The target is the thiosulfate sulfurtransferase GlpE from Roseburia, and the starting design is a 120-residue nanobody. Every structure and outcome here comes from a model's prediction, not from an experiment. Residues are numbered sequentially along each chain.

Target: MAFYTIYPRDIQNICFQKRVRVVDIREPQEYRKYHYPGAVNIPYSDEDSWCCRFSKYRPLLLYCEYGSTSLLAARKLGKEGYEVYTVIGGANAMQEQLRR

Starting design: QVQLVESGGGVVQPGRSLRLSCAASGFVDLINILGWYRQAPGKQRELVASIWRRSGSTNYADSVKGRFTISRDNSKNTMYLQMNSLKPEDTAVYYCATLVVGGYDIDSYWGQGTQVTVSS

The binder wraps around target F16, a helix residue, using I33 from CDR1, framework Y37 and W110, and A97, L99 and S108 from CDR3. Binder S50 and Y37 hydrogen-bond to target Q12 and N13, respectively. Binder N32, W52 and V101 meet target P37 in a loop, while binder Y104 and I106 cover neighboring surface. Binder D105 forms salt bridges with target R19 and R58, and binder D107 also pairs with R19.

## Variant 1: Y104H

Versus the starting design, Y104H is predicted to be about as good a binder. The CDR3 tyrosine rests on target A39 and V40. Histidine keeps the V40 contact and hydrogen-bonds to the A39 backbone, but binder D105 loses its salt bridge to target R19. Gain and loss may cancel, and the starting design remains the current lead.

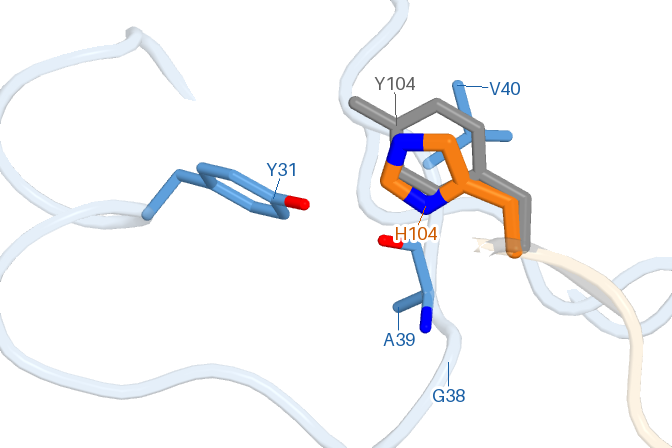
Y104H beside target Y31, G38, A39 and V40, with the old side chain gray, the new one orange and target residues blue. Only one of the repeated predictions is pictured each time, with dashes for its possible hydrogen bonds; only those that persist from model to model count as bonds in the text.

## Variant 2: S57P

S57P leaves predicted affinity essentially unchanged. In CDR2, serine only grazes target L98, whereas proline's nonpolar ring settles against it. Binder W52 meanwhile loses contact with target Y36, perhaps offsetting the gain. The edit is not kept.

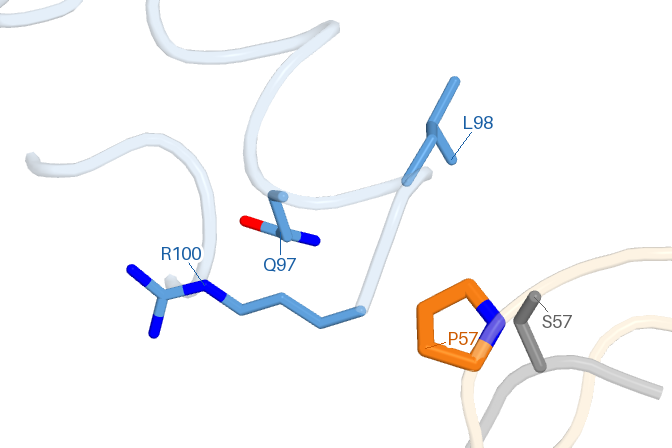
S57P with target Q97, L98 and R100.

## Variant 3: G103N

G103N looks like a worse binder than the current lead in the model. This CDR3 glycine skims target G38, and asparagine only brushes target Y31, G38 and A39. Binder Y37 and I106 gain packing, and binder D105 gains a backbone hydrogen bond to target G38 but loses its bridge to R19. Binder W52 and Y104 come off target Y36 and A39, respectively. Glycine's flexibility may help seat the loop, and it stays.

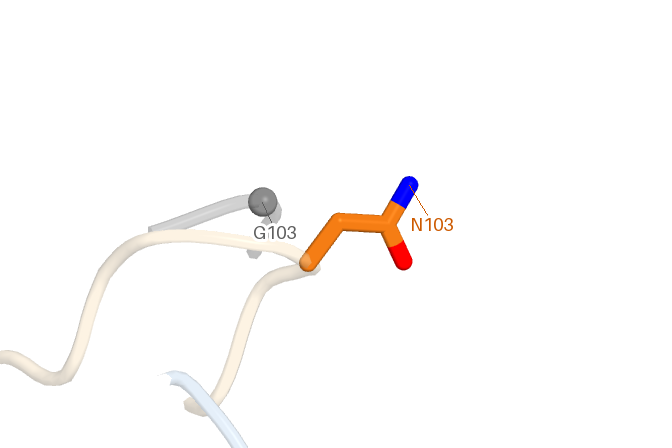
G103N, with no target residue near enough to draw.

## Variant 4: Y104T

Y104T produces looser predicted binding than the current lead and is dropped. Threonine still touches target V40, and a backbone hydrogen bond links it to target R21, but the A39 contact disappears. Binder Y37 and I106 gain packing on target Q17 and Y36. Tyrosine and histidine both reach target A39, so threonine may be too short.

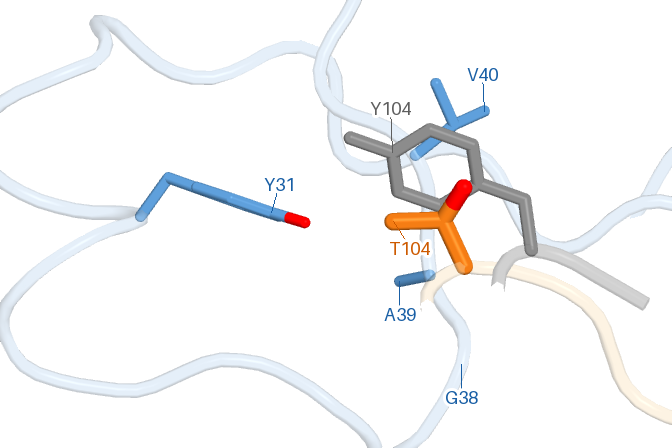
Y104T with target Y31, G38, A39 and V40.

## Variant 5: S108M

Against the current lead, S108M is predicted to be a far weaker binder. The CDR3 serine lies against target F16 and hydrogen-bonds to its backbone. Methionine is longer and has no hydroxyl to make that bond, a plausible cause, though the variant cannot be placed reliably on the target. Serine stays.

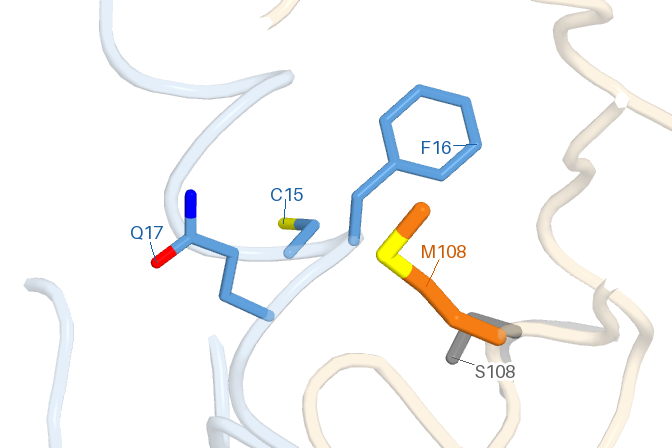
S108M laid onto the earlier design's pose, with target C15, F16 and Q17.

## Variant 6: S108N

S108N sharply decreases predicted affinity and is discarded. Again the model finds no dependable binding arrangement. Asparagine can donate hydrogen bonds, so polarity alone seems insufficient: reaching the backbone of target F16 probably depends on serine's size and geometry.

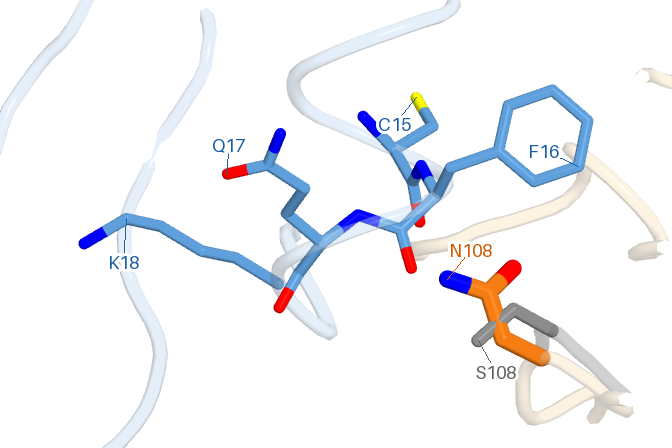
S108N laid onto the earlier design's pose, with target C15, F16, Q17 and K18.

## Variant 7: I33V

As modelled, I33V looks like a better binder than the current lead. Both side chains at this CDR1 position sit against target Q12 and F16, so the contacts do not explain the gain. Valine, still branched and nonpolar but one carbon smaller, may fit more comfortably. This variant becomes the current lead.

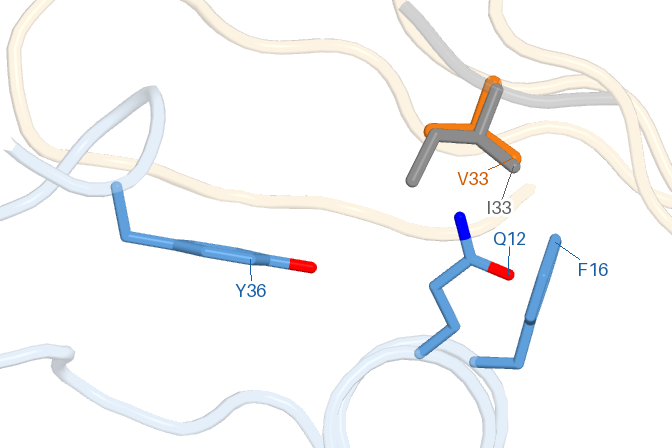
I33V with target Q12, F16 and Y36.

## Variant 8: G35F

G35F produces much looser predicted binding than the current lead and is set aside. The CDR1 glycine just reaches target F16, and with phenylalanine the binder's placement becomes uncertain. The absence of a side chain here may leave room that the target's ring needs.

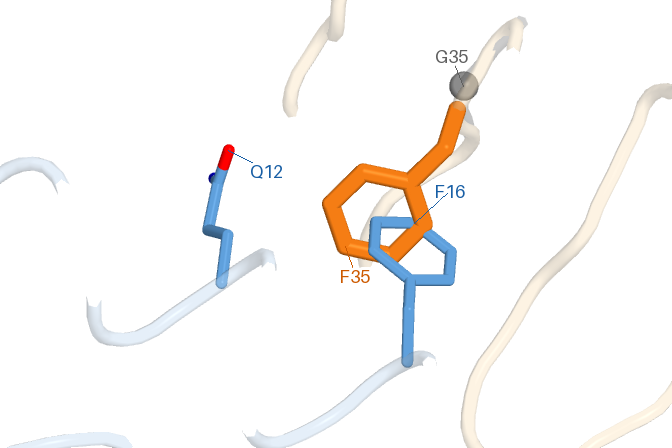
G35F laid onto the earlier design's pose, with target Q12 and F16.

## Variant 9: V101L

Versus the current lead, V101L is expected to be much the weaker binder. The CDR3 valine rests on target P37, while leucine yields no trustworthy complex. Both are hydrophobic, which suggests that length or branching matters against the rigid proline. Valine is retained.

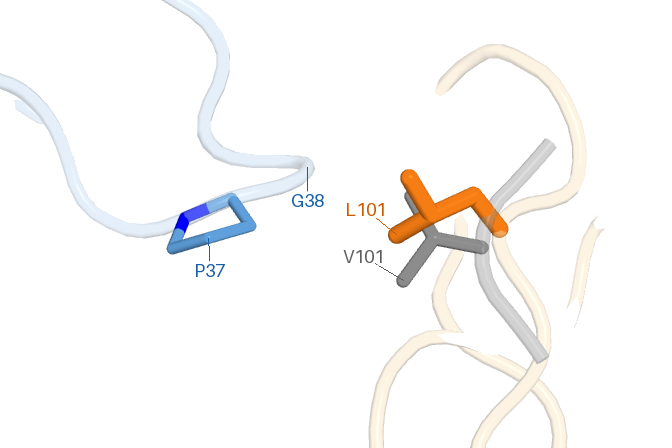
V101L with target P37 and G38.

## Variant 10: Y104H

Y104H, now in a binder carrying V33, increases predicted affinity. Histidine trades tyrosine's packing on target A39 for hydrogen bonds to the backbones of target G38 and A39, while staying against V40. This time binder D105 keeps its bridge to target R19, which may explain why an earlier neutral edit now helps. The current lead becomes I33V/Y104H.

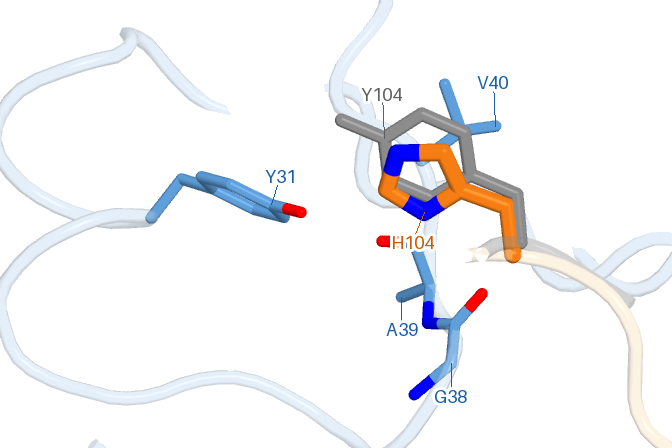
Y104H with target Y31, G38, A39 and V40.

## Variant 11: D105E

In the model, D105E looks neither better nor worse than the current lead. The CDR3 aspartate now pairs with target R19, R21 and R58, while the longer glutamate keeps only R19 and R58. Binder H104 loses its bond to target G38, but binder Y37 and I106 gain packing on target Q17 and Y36. Either acid seems to suit this arginine patch. Aspartate stays.

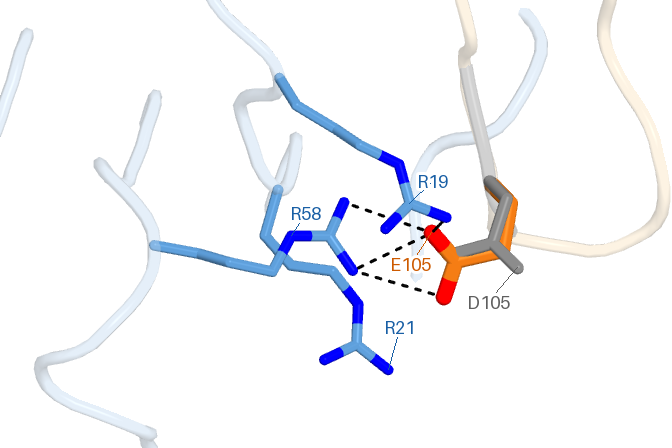
D105E with target R19, R21 and R58.

## Variant 12: L99N

L99N gives far looser computed binding than the current lead and is not kept. Like leucine, asparagine touches target C15 and F16, and it adds a hydrogen bond to the C15 backbone. Binder V33, S57 and I106 also gain contacts, so the contacts alone do not explain the drop. Burying a polar amide in this hydrophobic spot probably costs more than those gains repay.

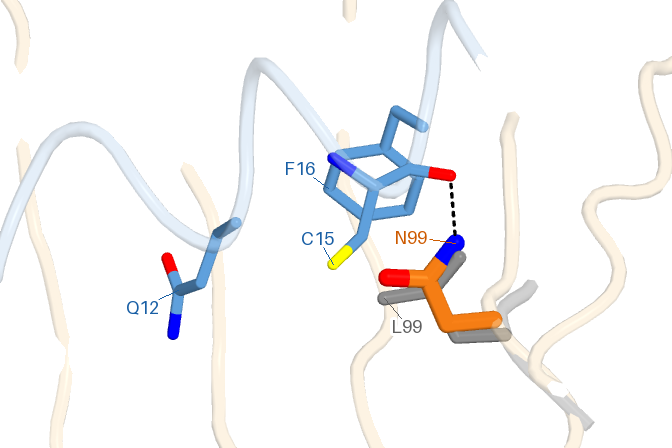
L99N with target Q12, C15 and F16.

## Variant 13: G35L

Compared with the current lead, G35L is predicted to bind far more weakly. Glycine's light touch on target F16 gives way to an unreliable pose. Aliphatic bulk fares as poorly as aromatic bulk, supporting the idea that this space must remain open. Glycine stays.

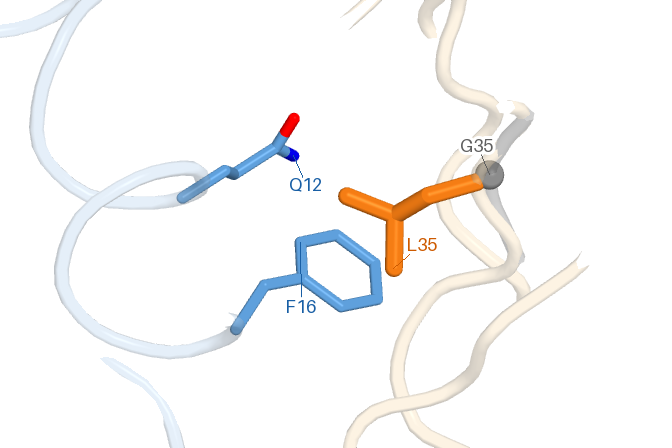
G35L laid onto the earlier design's pose, with target Q12 and F16.

## Variant 14: N32T/S57G/T58A

N32T/S57G/T58A increases predicted affinity. In CDR1, threonine gives up asparagine's contact with target P37, and CDR2 positions 57 and 58 have no lasting target contact before or after. Binder V33 regains packing on target Q12, evidently unsteady in the preceding lead. The loops may settle differently, but no single edit can be credited. All three join the current lead.

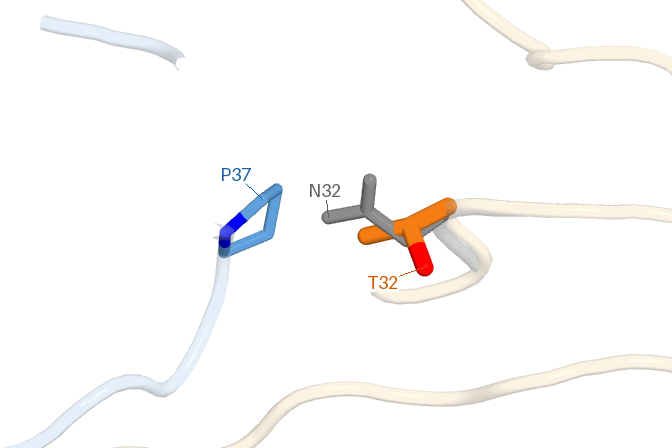
N32T with target P37.

## Variant 15: V33K/L34G/D105L

V33K/L34G/D105L looks like a far worse binder than the current lead in the model, which cannot place it with confidence. Lysine puts a charge where valine meets target Q12 and F16. Glycine replaces a leucine that hardly contacts F16 but may support the binder's fold. Leucine at 105 cannot form aspartate's bridges to target R19, R21 and R58. Any of these could contribute, and none is kept.

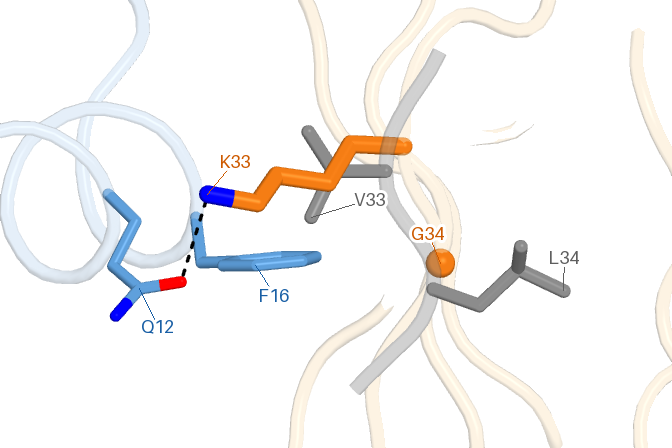
V33K/L34G with target Q12 and F16.

## Variant 16: L99F

L99F produces much looser predicted binding than the current lead and is dropped. Leucine fits against target C15 and F16, whereas phenylalanine leaves the pose unresolved. Together with L99N, this suggests the position needs both nonpolar character and limited bulk.

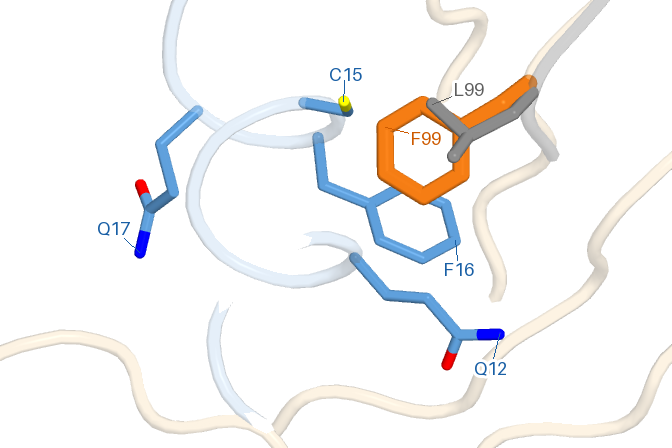
L99F laid onto the earlier design's pose, with target Q12, C15, F16 and Q17.

## Final design

The best design carries N32T/I33V/S57G/T58A/Y104H. It is predicted to bind far better than the starting design, with a confidently modelled interface.

Final sequence: QVQLVESGGGVVQPGRSLRLSCAASGFVDLITVLGWYRQAPGKQRELVASIWRRSGGANYADSVKGRFTISRDNSKNTMYLQMNSLKPEDTAVYYCATLVVGGHDIDSYWGQGTQVTVSS

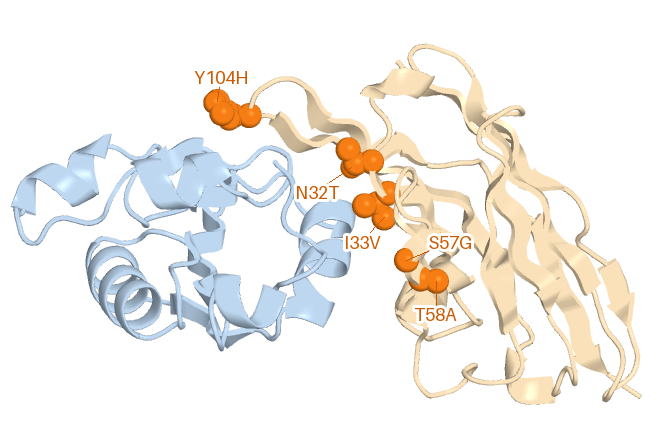
The whole final complex, with the target pale blue, the binder pale orange and side chains that differ from the start as orange spheres.

## What this target wants

The predictions favor a closely fitted pocket around target F16, lined by binder V33, Y37, A97, L99, S108 and W110. Among the residues tried, they prefer compact valine at binder position 33, glycine at 35, nonpolar leucine at 99 and small, hydrogen-bonding serine at 108. Binder S50 and Y37 supply hydrogen bonds to target Q12 and N13.

Beyond the pocket, binder W52 and a short, branched V101 cover target P37. Histidine at binder position 104, bonding to the target A39 backbone, is favored once V33 is present. Either acid serves at binder position 105, facing the target's arginines alongside binder D107.

The predictions argue against added bulk at binder positions 35, 99, 101 and 108, asparagine at 99 or 103, and threonine at 104. Fit appears to matter more here than extra contacts.